# Side-chain replacements in a minibinder against a DUF3168 domain-containing protein

The starting design was a 72-residue minibinder with two helices joined by a loop. It lay across the strands and adjoining loops of its target, a DUF3168 domain-containing protein from Betaproteobacteria.

Target sequence: MSIETELFAALRGLVSDRVFPDVAPENTSRPYITYQQTGGDAVNFVESTIPSKKNARMQINVWADTRLQATAMGGAVEDVLRTLIALQPTVLGAAIATYDDETKLRGTLQYFSLWI

Starting sequence: DDPNMKVTRRLIRQVQRQIQRRQARRDRAFDDVVAAGGEPDGPPAQRLARAHSKVIKALRRLRRLQARFAAQ

Modelled complex:
């Protein structure tokens, strides 16, 4: 199963299915979530040729009408991802406040490490 | 090869390269936030947020470019 499918399944309930790669369609209702895979390393064991899981570093954004809404949803995203034990989640830093001057939306930006 | 399609494909590749450069800069800015202790409100975090904004703008440009030419 792909990392995109896993993220959609995990996060869809927070935003009424408004989870998108990269950027959301124009006029998407708020709040919504976007994500990008920004890196990840394959792990190979010297004593074994059988690949284990692959690392996926994910940059995840929340977008909302107000800062309070964005912060609250950012926390909810972090909480949900921490429950995905099978993906071995690591929160790589605190959520960082963002603003999109085109949409006027307030957002959060946060990086996570997941293994799939 | 249609000259309009050739120009369009060139523009798309150009924006894709811009996205890759901006993503690399943003991800390096994230490494700087970590190196500075992870403060979510400090100057490294502000630089990361600005770099991310540039990535988003380029991604929208690509989406719009692809949509305009797919609709023809």
């Amino acid at each position: 199963m792909s990392i995109e499918t896993e993220l959609f399944a995990a996060l869809r309930g927070l935003v009424s299915d408004r989870v998108f790669p990269d950027v959301a369609p124009e006029n998407t209702s708020r709040p919504y979530i976007t994500y990008q895979q920004t890196g990840g390393d394959a792990v190979n064991f010297v004593e074994s040729t059988i690949p284990s899981k692959k690392n996926a570093r994910m940059q995840i954004n929340v977008w909302a009408d107000t800062r309070l809404q964005a912060t609250a949803m950012g926390g909810a995203v972090e909480d949900v991802l921490r429950t995905l034990i099978a993906l071995q989640p690591t929160v790589l830093g605190a959520a960082i406040a963002t603003y999109d001057d085109e949409t006027k939306l307030r957002g959060t930006l946060q990086y996570f490490s997941l293994w799939i | 090869d249609d000259p309009n399609m050739k120009v369009t494909r060139r523009l798309i590749r150009q924006v894709q390269r811009q996205i890759q450069r901006r993503q690399a800069r943003r991800d390096r800015a994230f490494d700087d936030v970590v190196a500075a202790g992870g403060e979510p409100d400090g100057p490294p975090a502000q630089r990361l947020a600005r770099a991310h904004s540039k990535v988003i703008k380029a991604l929208r440009r690509l989406r719009r470019l692809q949509a305009r030419f797919a609709a023809q």

Helix 1 of the binder met target Gln36, Thr38, Arg57 and Tyr111, while helix 2 ran from target Ile96 and Leu109 toward Val23 and the acidic stretch from Asp100 to Glu102. All structures and binding outcomes were computed, not measured. Each variant was made from, and compared with, the best design up to that point, called the reference.

## I56N

Binder Ile56, in helix 2, only grazed target Asp22, Val23, Gln36 and Asp100. Predictions placed its replacement by asparagine above the starting design, and I56N became the reference. Asn56 rested against target Val23 and hydrogen-bonded to Gln36, suggesting that an amide suited this largely polar site. Contacts also shifted elsewhere, with binder His52 gaining a hydrogen bond to target Gln59 and helix 1 losing bonds to Gln36 and Tyr111.

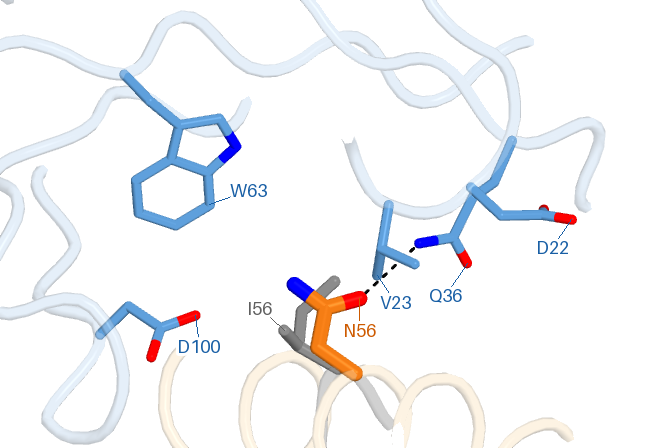
I56N, with the old side chain in gray, the new one in orange, and target Asp22, Val23, Gln36, Trp63 and Asp100 in blue. Throughout, dashed lines are the polar contacts of just the one model drawn; some don't hold up in repeat predictions, and the text doesn't count them.

## L59V

Binder Leu59, in helix 2, lay against target Asp22 and Val23. The L59V variant showed a predicted loss of affinity and was set aside. Valine kept only the Val23 contact, and binder Asn56 lost its bond to target Gln36. The shorter side chain probably covered the target loop less well.

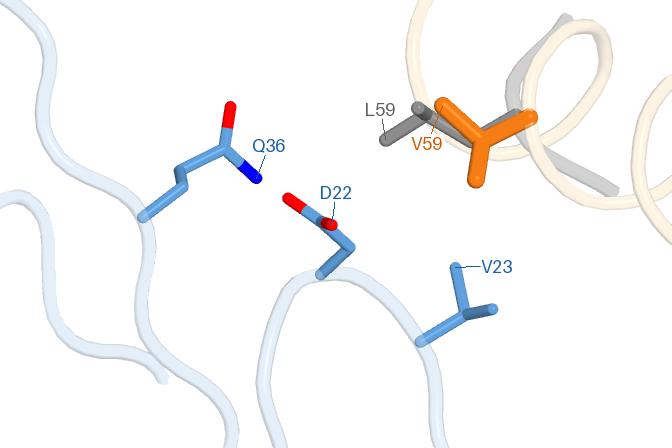
L59V beside target Asp22, Val23 and Gln36.

## D27N

Binder Asp27, in helix 1, made marginal contact with target Thr38 and Arg57. With asparagine there, recognition was expected to continue unaltered, and the reference stood. Asn27 was just as loosely engaged, so the charge seemed to contribute little.

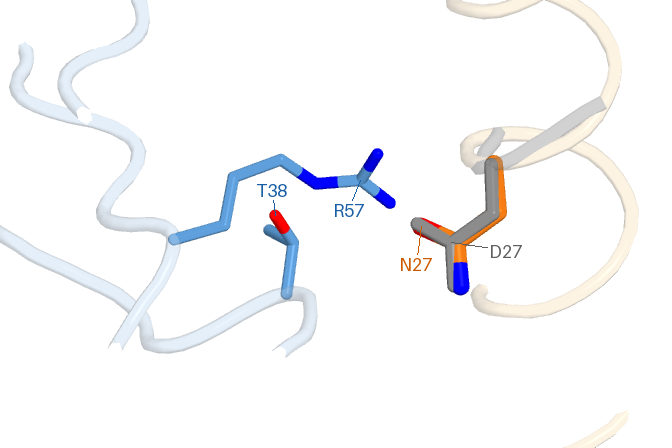
D27N beside target Thr38 and Arg57.

## K57N

Binder Lys57, in helix 2, formed a salt bridge with target Asp101 and leaned on Glu102. Against the reference, K57N was predicted to be an equally good binder and was not adopted. Asn57 kept only the Glu102 contact. Binder Arg60 and Arg64 gained contacts with that same glutamate, which may have offset the lost bridge.

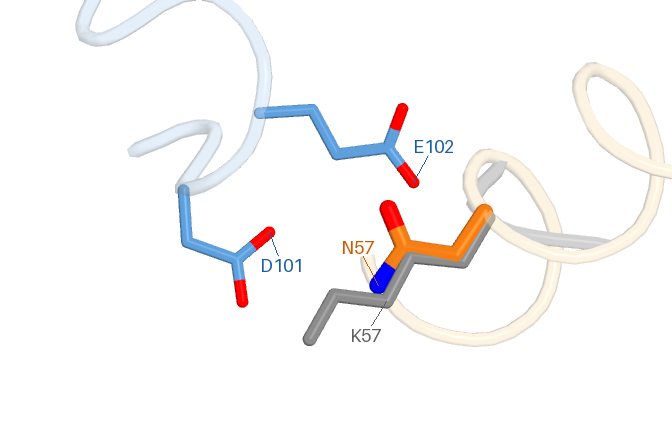
K57N beside target Asp101 and Glu102.

## R63E

Binder Arg63, in helix 2, lay on target Val23 and hydrogen-bonded to its backbone. In the calculations, R63E appeared to compromise binding, and it was dropped. Glu63 lost the bond and hardly reached Val23. It also brought negative charge near target Asp22 and Glu26, where repulsion was plausible.

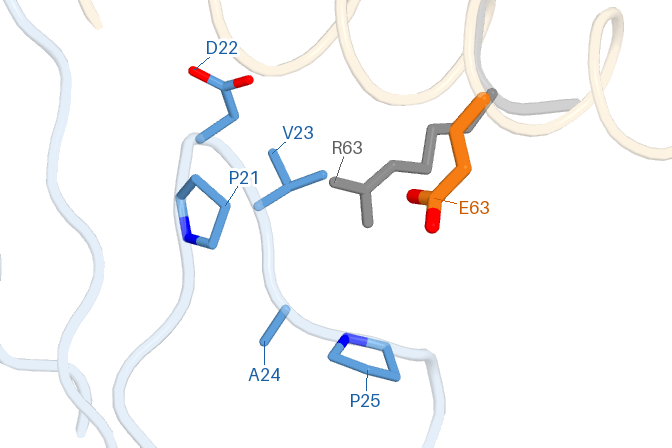
R63E beside the target segment from Pro21 to Pro25.

## R63Q

Binder Arg63, still bonded to target Val23, was next replaced by glutamine. The change seemed to do nothing to predicted binding, and arginine stayed. Gln63 merely brushed target Val23, Ala24 and Pro25. Because it too lacked the backbone bond, charge became the likelier explanation for the glutamate result.

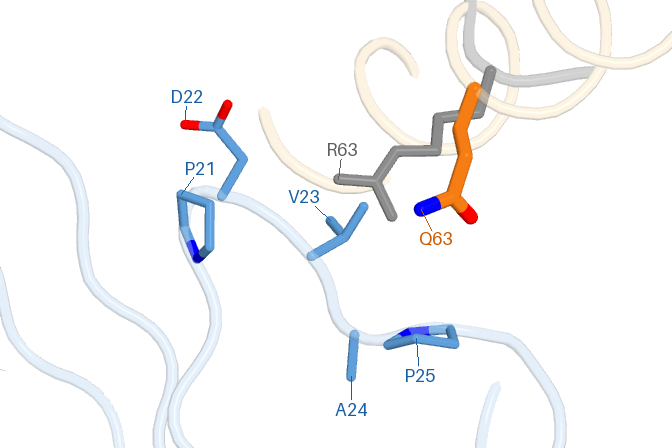
R63Q beside the target segment from Pro21 to Pro25.

## A45Y/A49M

In binder helix 2, Ala45 sat on target Ile96, and Ala49 lay at the edge of contact with target Ile96, Ala97, Thr98 and Leu109. Predictions placed A45Y/A49M far below the reference, and it was discarded. Tyr45 kept the Ile96 contact and bonded to the backbone of target Ala97, and Met49 met Thr98. However, binder Pro40 and Asn56 lost their packing on target Ala94 and Val23, respectively. The added bulk may have shifted the helix, although neither replacement was tested alone.

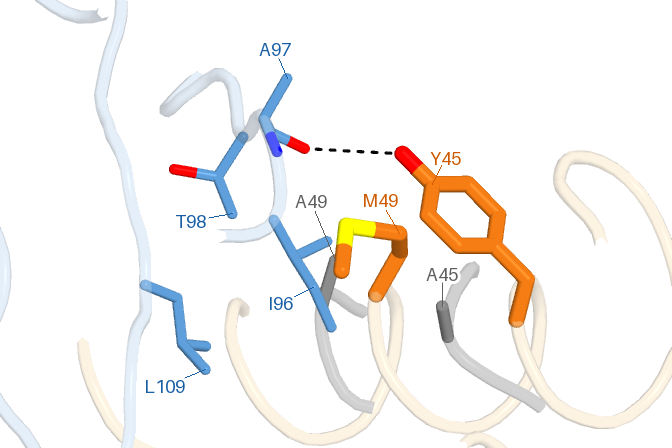
A45Y/A49M beside target Ile96, Ala97, Thr98 and Leu109.

## P40G/S53N

Pro40, in the binder loop, rested on target Ala94, whereas Ser53 in helix 2 had no lasting target contact. With P40G/S53N, recognition was expected to improve, and both replacements entered the reference. Asn53 hydrogen-bonded to the backbone of target Tyr99. Gly40 made little contact, but binder Gly38 gained a backbone-to-backbone bond with target Ala94. A more pliable loop, the longer polar side chain, or both could have been responsible.

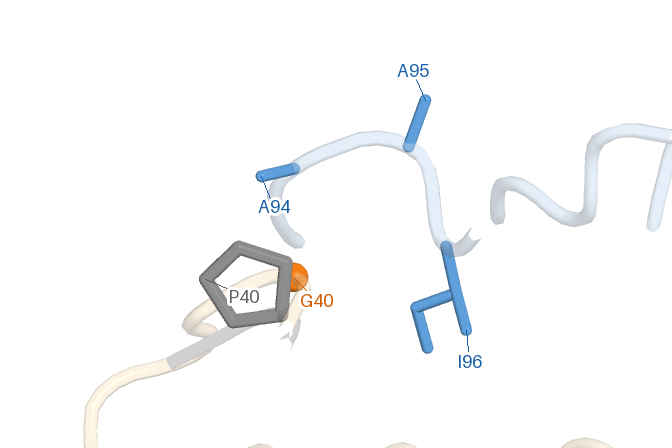
P40G beside target Ala94, Ala95 and Ile96.

## L48F/L59H

In binder helix 2, Leu48 contacted target Leu109 and Tyr111, and Leu59 contacted target Asp22 and Val23. L48F/L59H was predicted to be a far weaker binder than the reference and was rejected. The variant could not be placed reliably on the target, so no contacts were available to explain the result or assign it to either replacement.

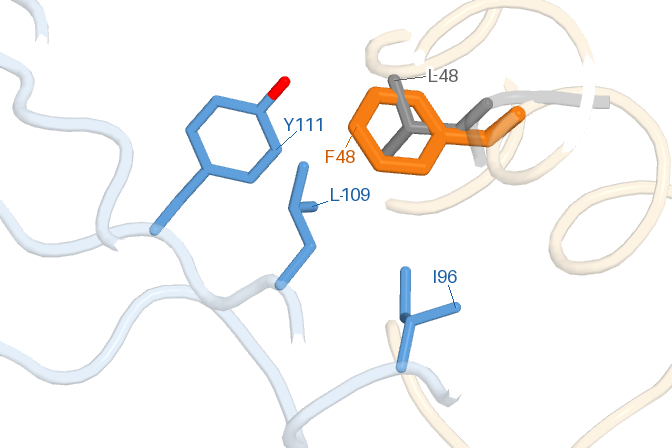
L48F with target Ile96, Leu109 and Tyr111.

## A45G

Binder Ala45, whose methyl group met target Ile96, was replaced by glycine. This appeared to compromise computed binding, and alanine was retained. Gly45 scarcely reached Ile96, and the bond between binder Gly38 and target Ala94 disappeared. The methyl group probably seated this end of helix 2, and glycine may also have loosened the helix itself.

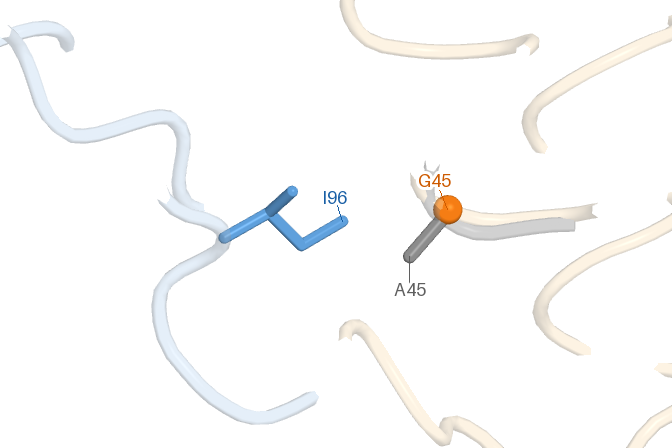
A45G beside target Ile96.

## H52V

Binder His52, in helix 2, hydrogen-bonded to target Gln59 and Asn61 and packed against both, as well as Leu109. H52V seemed to help predicted binding and was carried into the reference. Val52 kept the packing with target Gln59 and Leu109 but neither hydrogen bond. The contacts alone did not explain the gain, though a compact nonpolar group may have been less costly to bury than histidine.

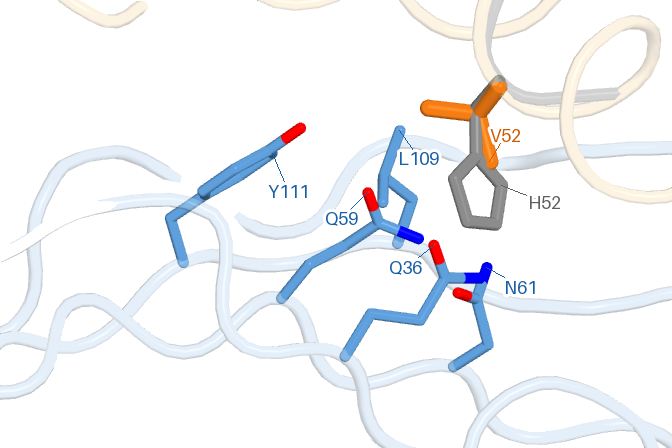
H52V beside target Gln36, Gln59, Asn61, Leu109 and Tyr111.

## R26P

Binder Arg26, in helix 1, hydrogen-bonded to target Gln36 and lay along Thr38. Predictions put R26P far below the reference, which was kept. Pro26 lost both contacts and only skimmed target Tyr111, while contacts along helix 2 were rearranged. Proline lacks a backbone amide hydrogen, so helix distortion probably compounded the loss of the side chain.

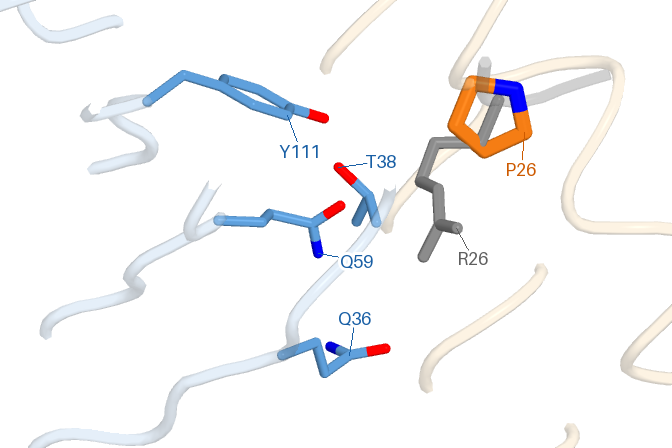
R26P beside target Gln36, Thr38, Gln59 and Tyr111.

## N53K/R63D

Binder Asn53 bonded to the target backbone at Tyr99, and binder Arg63 did so at Val23 and Ala24. With N53K/R63D, recognition was expected to deteriorate sharply, and the pair was dropped. No dependable bound arrangement emerged. An acid at position 63 may have been repelled, as suggested for R63E, but its effect could not be separated from that of Lys53.

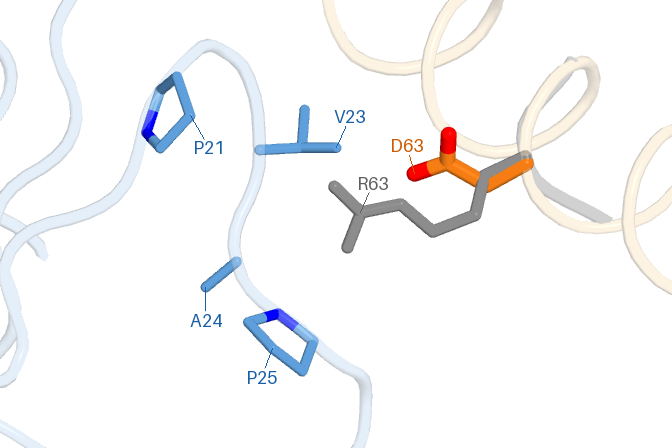
R63D, with the variant laid onto the earlier design's pose, beside target Pro21, Val23, Ala24 and Pro25.

## R60Q

Binder Arg60, in helix 2, formed salt bridges with target Asp100 and Glu102 and packed against Val23 and Glu102. R60Q was predicted to be much the weaker binder and was not kept. Gln60 had only a faint contact with Val23, and binder Asn56, Leu59 and Arg63 each lost a contact with that target loop. Arginine likely both paired with the acidic patch and held its neighbors in place.

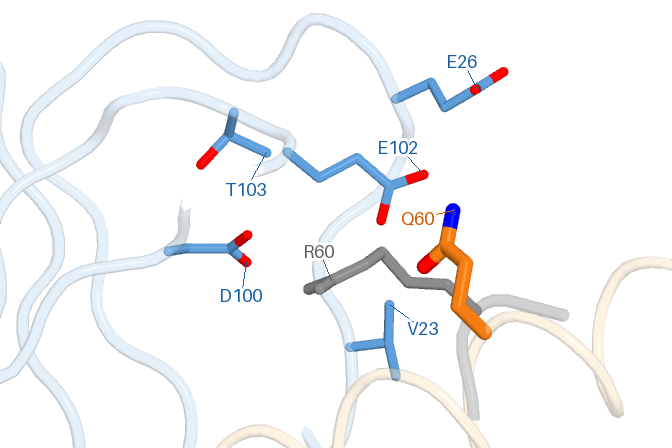
R60Q beside target Val23, Glu26, Asp100, Glu102 and Thr103.

## R63Q on the updated reference

Binder Arg63, now bonded to the backbone of target Val23 and Ala24, was again replaced by glutamine. The replacement appeared neutral in the calculations, leaving the reference unchanged. Gln63 lay against Val23 without either bond, again suggesting that these bonds were dispensable.

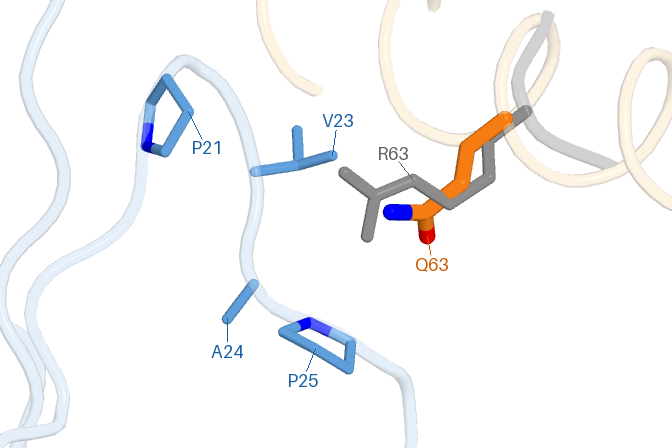
R63Q beside target Pro21, Val23, Ala24 and Pro25.

## R60W

Binder Arg60, the partner of target Asp100 and Glu102, was replaced by tryptophan. The change seemed to hurt predicted binding and was set aside. Trp60 spread over target Val23, Glu26, Glu102 and Thr103 but could form no salt bridge. Broad packing apparently made up for only part of what the charge had supplied.

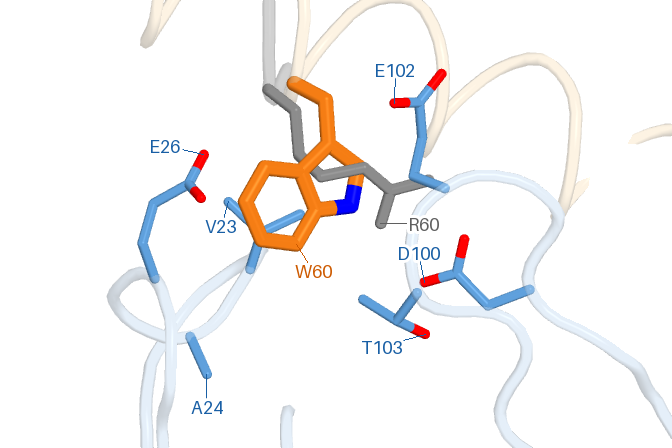
R60W beside target Val23, Ala24, Glu26, Asp100, Glu102 and Thr103.

## N56I/L59M

Binder Asn56 touched target Val23 and bonded to Gln36, while binder Leu59 covered target Asp22 and Val23. Predictions placed N56I/L59M level with the reference, which remained in use. Ile56 made only glancing contacts, and Met59 packed against target Asp22 and Gln36. Since asparagine had earlier outranked isoleucine, methionine may have compensated, or position 56 may have mattered less in this background.

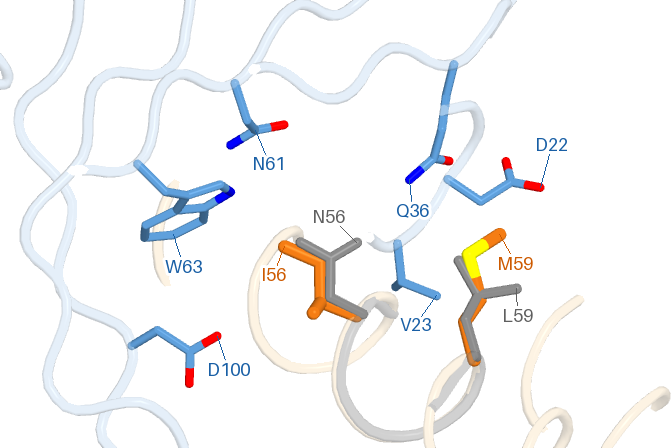
N56I/L59M beside target Asp22, Val23, Gln36, Asn61, Trp63 and Asp100.

## F30Q/V55H

Binder Phe30, in helix 1, nestled against target Arg57, Leu92 and Tyr111, and Val55 in helix 2 lightly touched target Gln36. F30Q/V55H showed a predicted loss of affinity and was not adopted. Gln30 hydrogen-bonded to Arg57 and still met Tyr111 but lost Leu92, while His55 remained peripheral. Reduced nonpolar packing was a plausible cause, although neither replacement was isolated.

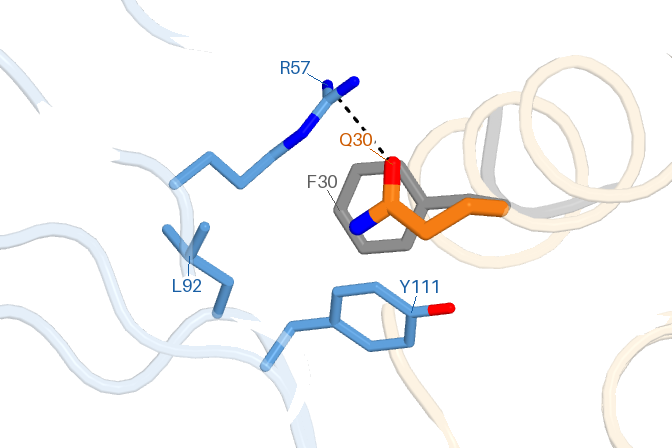
F30Q beside target Arg57, Leu92 and Tyr111.

## The final design: P40G/H52V/S53N/I56N

The best design overall carried P40G/H52V/S53N/I56N. It was predicted to bind far better than the starting design, and its interface was modeled with confidence.

Final sequence: DDPNMKVTRRLIRQVQRQIQRRQARRDRAFDDVVAAGGEGDGPPAQRLARAVNKVNKALRRLRRLQARFAAQ

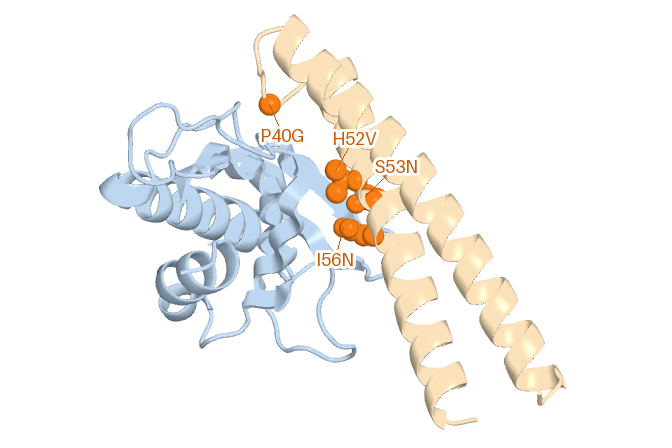
The final complex, with the target in pale blue, the binder in pale orange and side chains that differ from the start as orange spheres.

## What the predictions favored

Helix 2 carried most of the interface. The predictions favored arginine at binder position 60, facing target Asp100 and Glu102, over glutamine or tryptophan. Over the target strands they favored compact nonpolar side chains, with binder Ala45 on target Ile96 and binder Val52 on target Gln59 and Leu109. Beside target Val23 and Gln36, they favored asparagine at position 56 and leucine over valine at 59, although isoleucine and methionine together did as well. Binder Gly40 and Asn53 were favored as a pair, accompanied by new bonds to the target backbone.

Binder Arg26 supplied a hydrogen bond, and Phe30 and Leu48 supplied nonpolar packing, though the evidence for the latter two came only from paired replacements. Binder positions 27, 57 and 63 tolerated neutral amides. The predictions argued against an acid at 63, proline at 26, glycine at 45, bulky residues at 45 and 49 together, and phenylalanine at 48 combined with histidine at 59.